Q: The target is a DUF4926 domain-containing protein from Nocardia, and the sequence here may be only one domain of it. The binder is a nanobody of 116 residues, numbered sequentially along the chain.
Target sequence: MFHEFDSVRLKRELSADTHHSWPGIPTQHLPRGARGTVVMVYHDGDTTAYEVEFVSEDGATEALLTLTQDDLETD
Starting nanobody: QVQLQESGGGLVQAGGSLRLSCVASGRISSLDFMVWFRQAPGKERKFVAAIRIGRTRYAESVKGRFTISRDNAKNTVHLQMNSLKPEDTAVYYCHSYNFLLRDDYWGKGTQVTVSS

Predicted structure:
């Protein structure tokens, strides 16, 4: 279980895949181990999802994805 | 299975307003996005606005003029379009994506025509 502001890593590479991304944010390829920050936790019944922001070296948002615990590991 | 039905399109003069509605039949999870896209003749379908759990995002071309909102009691999403421009002329589609099941649902679209 992750919480807001946790640092997390992707368990696997994600290509441009719109089912993870907020509409209107360009989806970029992210490698396995890419680090992100949990910015929101969503609960709907027994399901928990995480909104995770991935930021480039210059501080711009590279991706804002909706992920589950199966997609993430502790950083 | 979700079905989406848009309404509220029409012909309006530039500077005017329209309010689109999209009614969903079936259950929409709080994890799902509700999205408006639009497609002008001969162009690709483009993102307009999205909402999930009170969070919203807009295309830059509509910020400050369009407002997306959700009425959970009526299972309906609205798009309030103000200060309309001829460039806003398009078929507007309601879209929902089920994050967990990876299922897309699209409405049939509603025409918005903005005259000069």
């Amino acid at each position: 279980m992750f919480h807001e502001f946790d640092s997390v890593r992707l368990k696997r590479e994600l290509s441009a895949d719109t089912h993870h991304s907020w509409p209107g944010i360009p989806t970029q390829h992210l490698p396995r181990g890419a680090r992100g920050t949990v910015v929101m936790v969503y609960h709907d019944g027994d399901t928990t999802a995480y909104e995770v922001e991935f930021v480039s070296e210059d501080g711009a948002t590279e991706a804002l994805l909706t992920l589950t615990q199966d997609d993430l590991e502790t950083d | 299975q979700v079905q989406l039905q848009e309404s509220g399109g029409g012909l309006v003069q530039a500077g005017g307003s329209l309010r689109l509605s999209c009614v969903a039949s079936g259950r929409i999870s709080s994890l799902d996005f509700m999205v408006w896209f639009r497609q002008a003749p001969g162009k690709e379908r483009k993102f307009v606005a999205a909402i999930r759990i009170g969070r919203t995002r807009y295309a830059e071309s509509v910020k400050g003029r369009f407002t997306i909102s959700r009425d959970n009691a009526k299972n309906t999403v609205h798009l309030q379009m103000n200060s309309l421009k001829p460039e806003d002329t398009a078929v507007y589609y309601c879209h929902s994506y089920n994050f967990l099941l990876r299922d897309d649902y699209w409405g049939k679209g509603t025409q918005v025509t903005v005259s000069s």
What does the binding site look like?

A: On the target, the site combines strand residues, among them Tyr42, Asp44, Thr47, Glu51 and Thr66, with loop residues such as His19, Trp22, Pro23 and Ile25. It therefore offers aromatic and nonpolar surface alongside two acids. In the starting nanobody, CDR1 reaches Asp44, Tyr42 and the Trp22-Pro23 loop, CDR2 crosses Trp22 towards Glu51, and CDR3 lies near His19, Thr47 and Thr66. The structures and the binding effects described here are all model predictions, so experiments could show something different.

Q: Take CDR2 first. What does R52N do to the starting nanobody, our first parent sequence?

A: R52N is expected to reduce affinity. In the parent, binder Arg52 lies against target Trp22, Tyr42 and Thr66 and hydrogen-bonds to Thr66. The model finds no reliable placement for Asn52. A likely reason is that Asn is shorter and has no positive charge to offer a site containing Glu51. The parent stays unchanged.

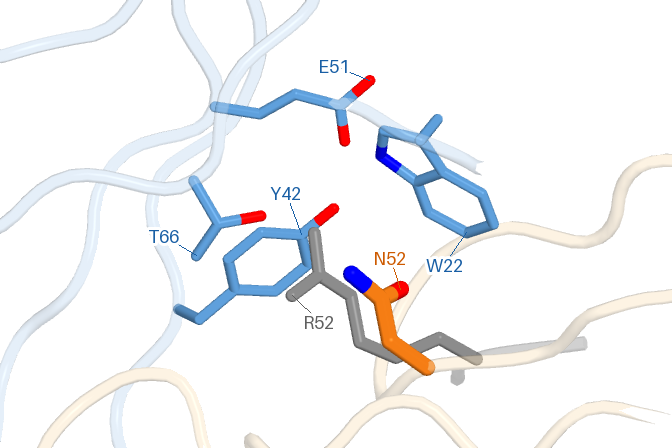
R52N, with the old side chain in gray, the new one in orange and target residues Trp22, Tyr42, Glu51 and Thr66 in blue. Only one of the repeated predictions is pictured each time, with dashes for its possible hydrogen bonds; the text counts only contacts that most of the models share.

Q: And R52Y, a large aromatic at the same position?

A: This mutant is predicted to be deleterious too. The same Arg52 contacts are at stake, with Trp22, Tyr42 and Thr66, and the position of Tyr52 is not predicted with confidence. Tyr is big and can hydrogen-bond, so size and polarity alone may not replace the charge of Arg. The starting sequence remains the parent.

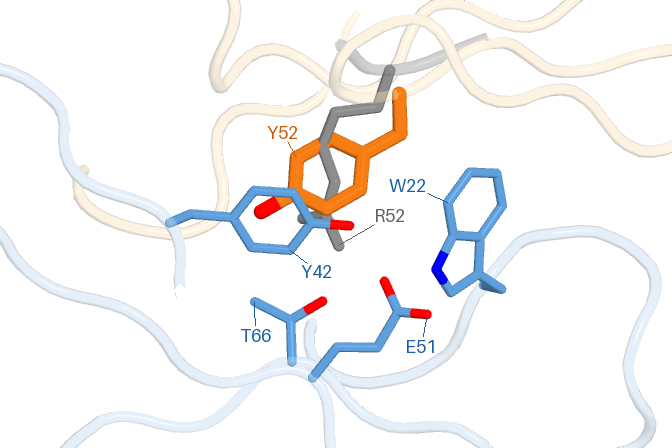
R52Y laid onto the earlier design's pose, with target residues Trp22, Tyr42, Glu51 and Thr66.

Q: Further along CDR2, what about R57Y?

A: Computed binding goes down. Binder Arg57 touches target Trp22 and Ile25 in the parent, whereas Tyr57 has no dependable modelled position. The bulk of the aromatic ring may suit this spot poorly. The parent is kept.

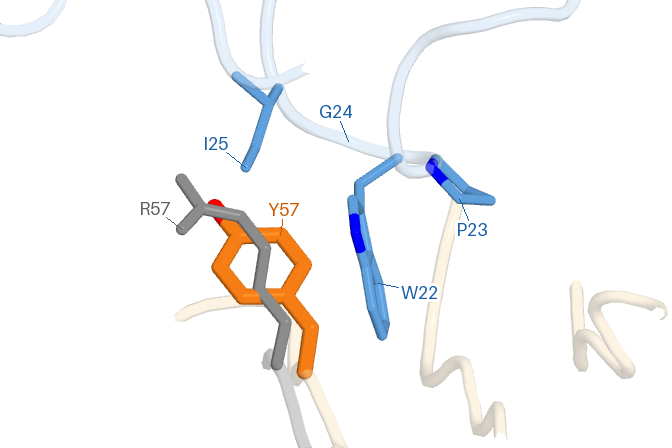
R57Y, with target residues Trp22, Pro23, Gly24 and Ile25.

Q: Next is a triple mutant, I53L/R55F/F99T, with two substitutions in CDR2 and one in CDR3.

A: The model considers it less likely to bind. Before the change, Ile53 touches target Tyr42; Arg55 lies on Trp22 and Met40 and forms a salt bridge with Glu51; and Phe99 contacts Thr66, Leu67 and Thr68. None of the three replacements is placed with confidence. Losing the charge pairing with Glu51 is one plausible cause, but the substitutions came together, so none can be singled out. The parent does not change.

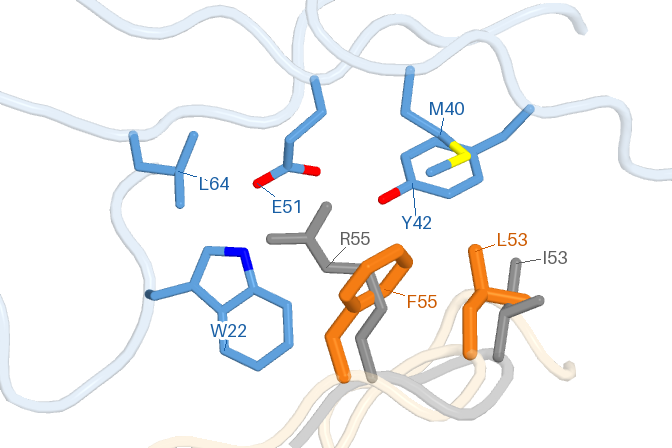
R55F and I53L, with target residues Trp22, Met40, Tyr42, Glu51 and Leu64.

Q: R55L changes position 55 by itself. How does it fare?

A: It is predicted to destabilize the complex. Arg55 starts with its salt bridge to target Glu51 and its contacts with Trp22 and Met40; Leu55 has no trustworthy pose. Leu is nonpolar and cannot pair with an acid, which probably explains the loss. The starting sequence is still the parent.

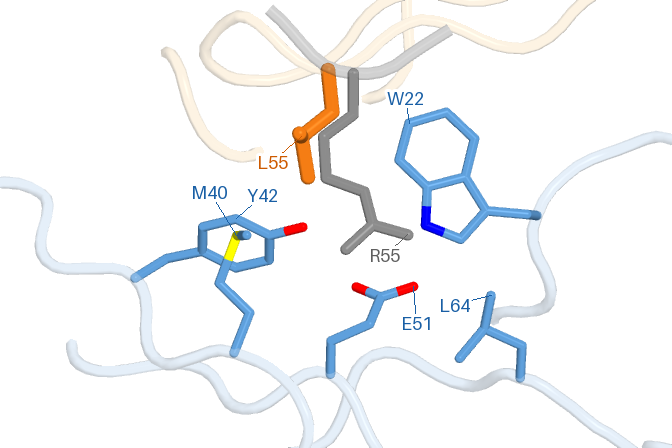
R55L, with target residues Trp22, Met40, Tyr42, Glu51 and Leu64.

Q: Back to position 57, now with R57N.

A: R57N is expected to enhance affinity, and it becomes the new parent sequence. Asn57 keeps the contacts with target Trp22 and Ile25 and adds a hydrogen bond to the backbone of Pro23. A small, neutral, polar side chain seems to fit here better than long, charged Arg or bulky Tyr. Nearby contacts shift as well: Arg55 trades Met40 for Leu64, Phe99 gains Ala49, Leu31 loses Thr47, and Ile53 keeps only a light touch on Met40 and Tyr42.

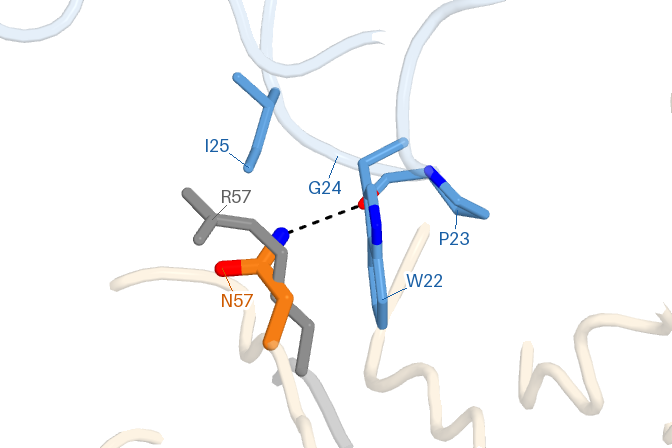
R57N, with target residues Trp22, Pro23, Gly24 and Ile25.

Q: On that parent, consider F33W/I53D/D103T, which touches all three CDRs.

A: Computed binding goes down sharply. Phe33, in CDR1, rests against target Trp22 and Pro23; Ile53 makes only slight contact with Met40 and Tyr42; and Asp103, in CDR3, has no lasting contact with the target. The new side chains all lack confident positions. Trp is larger than Phe and Asp brings a charge where Ile had none, but the model does not separate these effects. The R57N parent stands.

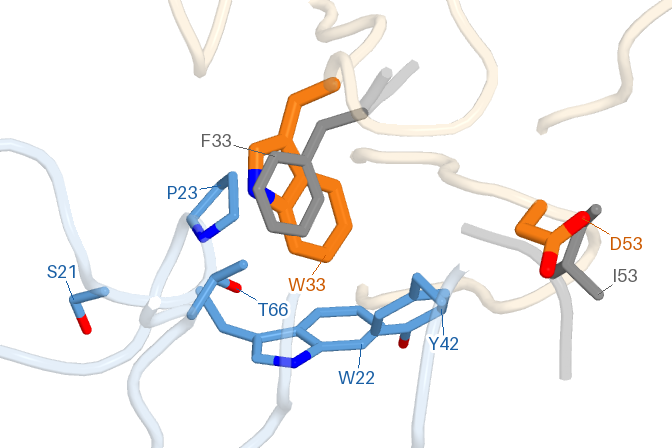
F33W and I53D, with target residues Ser21, Trp22, Pro23, Tyr42 and Thr66.

Q: Another triple mutant: F33E/R52L/I53Y.

A: It is predicted to be strongly deleterious. In the current parent, Arg52 does more than at the start: it hydrogen-bonds to target Tyr42 and Thr66 and forms a salt bridge with Glu51. Phe33 still covers Trp22 and Pro23, while Ile53 contributes little. No replacement has a reliable pose. Swapping an aromatic for an acid and an Arg for a nonpolar residue could each do harm, though their shares are unknown. The parent is retained.

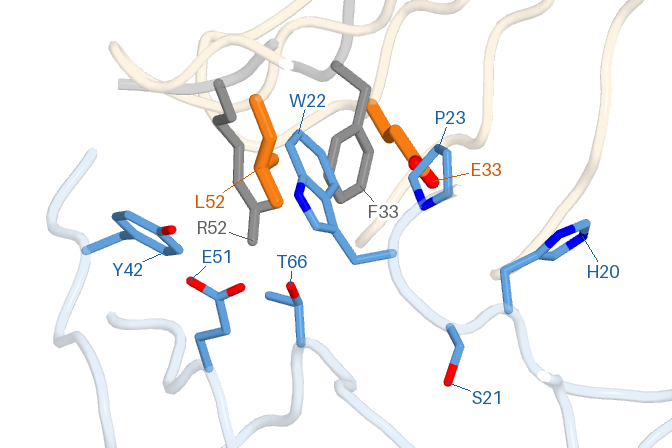
R52L and F33E, with target residues His20, Ser21, Trp22, Pro23, Tyr42, Glu51 and Thr66.

Q: What about I53L/N57Y/Y97W, spanning CDR2 and CDR3?

A: The model makes this mutant much less likely to bind. Asn57 holds target Trp22, Ile25 and the Pro23 backbone, whereas Ile53 and Tyr97 touch their neighbours only lightly, Tyr97 meeting His19. All three new residues are left without a confident placement. Bulky Tyr in place of compact Asn may contribute, as R57Y also did poorly, but blame cannot be assigned within the trio. The parent carries on as before.

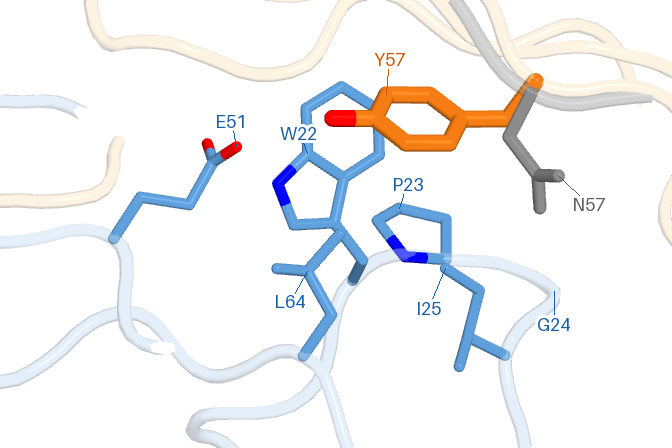
N57Y laid onto the earlier design's pose, with target residues Trp22, Pro23, Gly24, Ile25, Glu51 and Leu64.

Q: L31I/R52I/Y97F makes one substitution in each CDR.

A: This one is expected to reduce affinity by a wide margin. Leu31 lies against target Tyr42 and Asp44, Arg52 makes its polar contacts with Tyr42, Glu51 and Thr66, and Tyr97 grazes His19. The model cannot settle any of the replacements. Ile has no charge to offer Glu51, so R52I is a reasonable suspect, but not an isolated one. The parent remains in place.

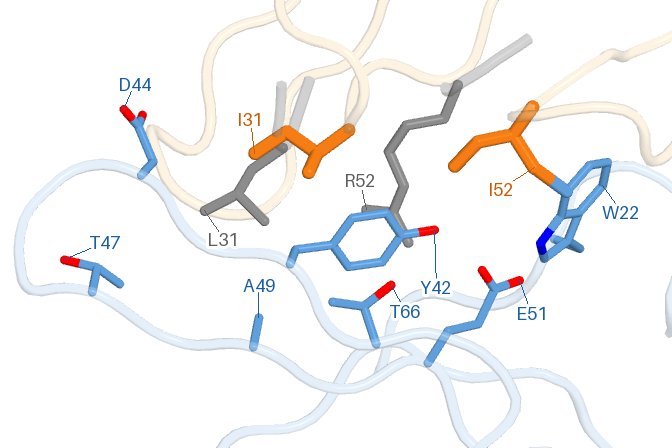
R52I and L31I, with target residues Trp22, Tyr42, Asp44, Thr47, Ala49, Glu51 and Thr66.

Q: In CDR3, how does L100H behave?

A: It is predicted to be deleterious. Oddly, His100 still touches target Thr47, as Leu100 does, and Tyr97 even gains a hydrogen bond and closer contact with His19. The contacts therefore do not explain the result; the greater polarity of His is only a possible factor. The parent is not replaced.

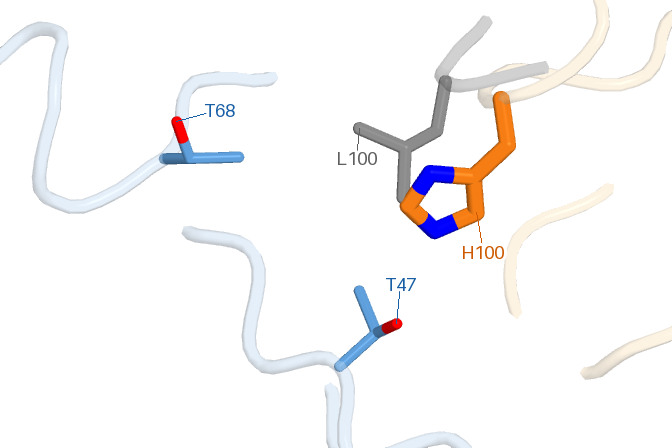
L100H, with target residues Thr47 and Thr68.

Q: And L31H, alone in CDR1?

A: L31H is predicted to destabilize the complex severely. Leu31 rests on target Tyr42 and Asp44 in the parent, and His31 has no dependable pose. Exchanging a nonpolar side chain for a polar one probably weakens the fit beside Tyr42. The parent sequence holds.

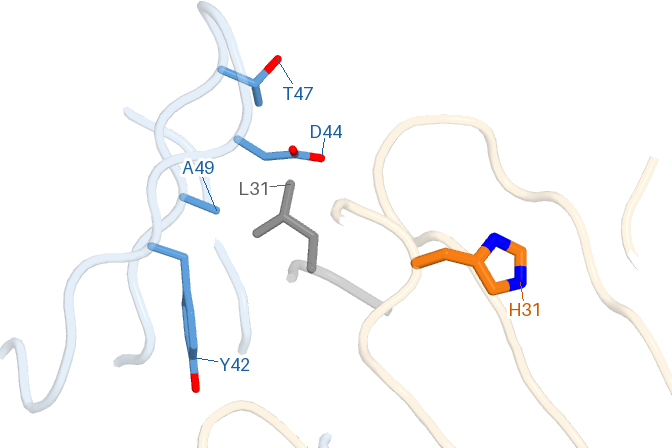
L31H laid onto the earlier design's pose, with target residues Tyr42, Asp44, Thr47 and Ala49.

Q: F33Q tests position 33 without any companion. What happens?

A: Computed binding falls steeply. Phe33 covers target Trp22 and Pro23, while Gln33 is not placed with confidence. Gln is polar and has no aromatic ring, so it is likely a poor partner for this nonpolar pair. The parent is unchanged.

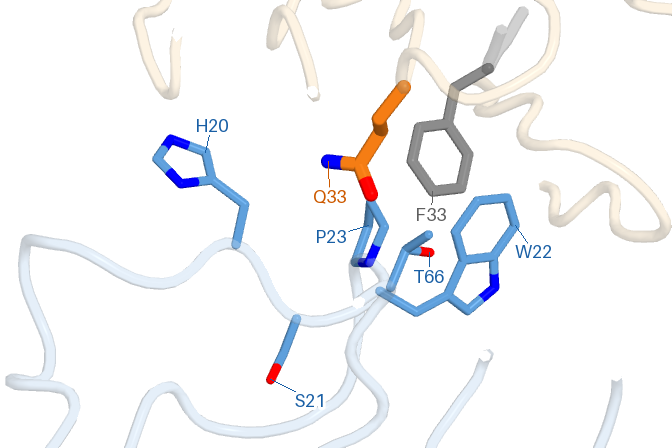
F33Q, with target residues His20, Ser21, Trp22, Pro23 and Thr66.

Q: What does Y97I do in CDR3?

A: By the model, Y97I is less likely to bind. Tyr97 only skims target His19, and Ile97 is just as lightly engaged, with His19 and Pro23. Elsewhere, Ile53 recovers Tyr42 and Arg55 swaps Leu64 for Met40. These small shifts give no clear explanation, although Ile does lack the aromatic ring and hydroxyl of Tyr. The parent stays.

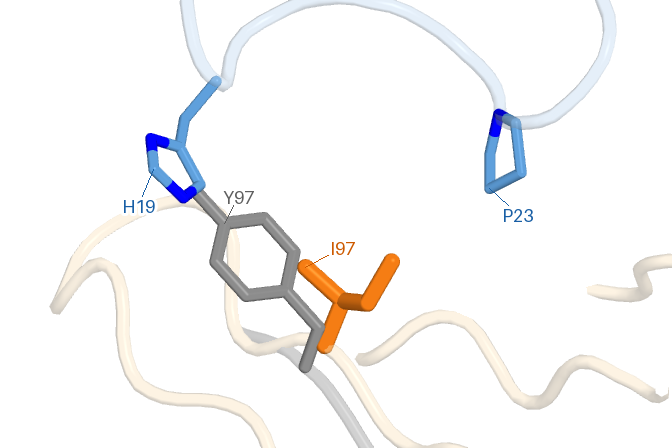
Y97I, with target residues His19 and Pro23.

Q: N57K returns to position 57 with a positive charge.

A: It is predicted to be highly deleterious. Asn57 contacts target Trp22 and Ile25 and hydrogen-bonds to the Pro23 backbone; Lys57 has no reliable position. As with Arg before it, a long, charged side chain appears less suitable here than compact, neutral Asn. The parent is still the R57N sequence.

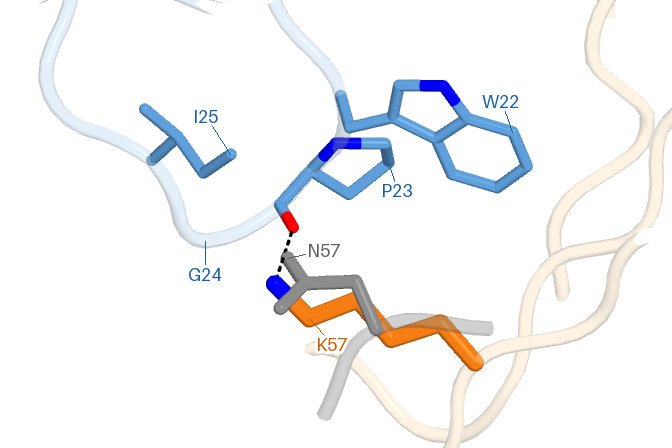
N57K, with target residues Trp22, Pro23, Gly24 and Ile25.

Q: Now F99V, in CDR3.

A: F99V is predicted to stabilize the complex, and it joins R57N in the new parent sequence. Phe99 lies against target Ala49 and Thr66; Val99 keeps Thr66 and contacts His19 and His20 instead of Ala49. Neighbouring Leu100 moves from Thr47 to Thr68. A smaller nonpolar side chain may simply fit this stretch better.

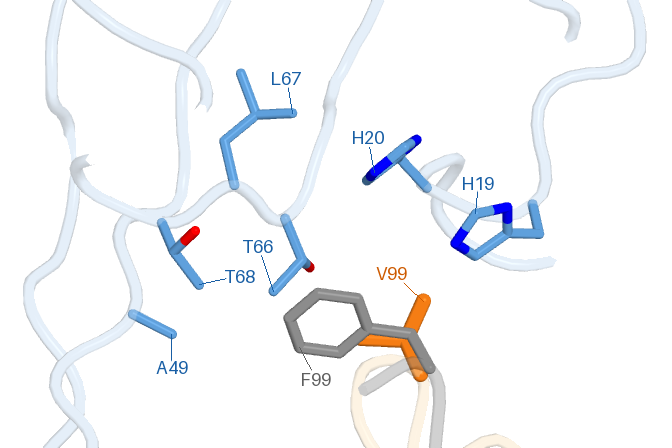
F99V, with target residues His19, His20, Ala49, Thr66, Leu67 and Thr68.

Q: On that parent, D32S/I53E/D104E changes CDR1, CDR2 and CDR3 together.

A: This mutant is expected to enhance affinity, so it becomes the parent. Positions 32 and 104 have no steady target contact before or after. At 53, Ile makes a hydrogen bond to target Tyr42 through its own backbone, while Glu53 lies against Tyr42 instead. Leu31 regains Thr47, and Arg55 exchanges Leu64 for Met40 and closer contact with Glu51. The contacts do not show which substitution helps, so the credit stays shared.

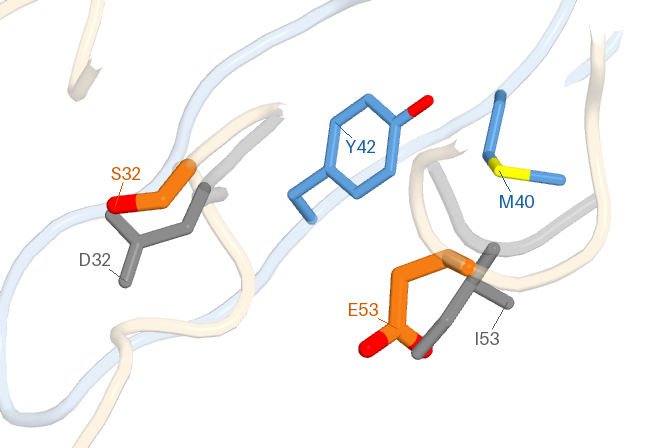
I53E and D32S, with target residues Met40 and Tyr42.

Q: Where does that leave the best design?

A: The last mutant is the overall best, carrying R57N, F99V, D32S, I53E and D104E. The model expects it to bind far better than the starting nanobody, though its predicted interface is only moderately confident.
Final nanobody: QVQLQESGGGLVQAGGSLRLSCVASGRISSLSFMVWFRQAPGKERKFVAAIREGRTNYAESVKGRFTISRDNAKNTVHLQMNSLKPEDTAVYYCHSYNVLLRDEYWGKGTQVTVSS

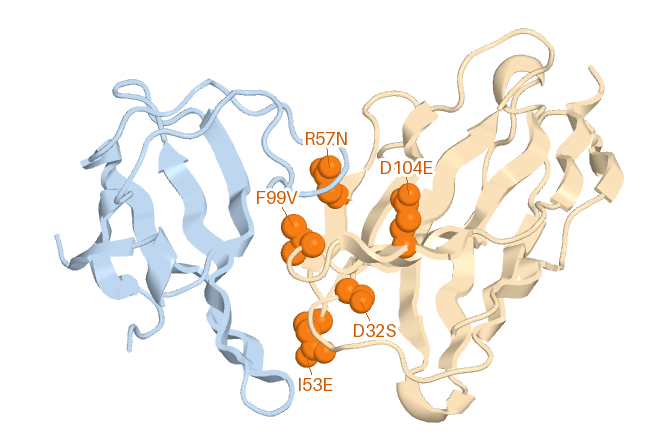
The whole final complex, with the target in pale blue, the binder in pale orange and the side chains that differ from the start as orange spheres.

Q: What, then, does this target want from a binder?

A: The predictions favor Arg at binder positions 52 and 55, where a long, positively charged side chain can pair with target Glu51 while lying across Trp22. Neutral replacements do worse at both, in single mutants as well as in combinations. Position 57 wants something small, polar and uncharged: Asn reaches the Pro23 backbone, whereas Arg, Lys and Tyr are all less favorable, with Tyr tested once alone.

In CDR1, the predictions favor nonpolar Leu31 beside Tyr42 and aromatic Phe33 over Trp22 and Pro23. Polar His31 and Gln33 are best avoided; Ile31, Trp33 and Glu33 appear only in losing combinations, so their own effects stay open.

In CDR3, Val99 is preferred to Phe99, and Thr99 is unresolved because it came with other changes. Leu100 and Tyr97 are better kept than changed to His and Ile, though the contacts do not say why. Position 53 is the least settled: Glu belongs to a winning trio, Asp to a losing one, and neither was tested alone. Arg27, which forms a salt bridge with target Asp44, was never varied, so its importance is plausible but untested.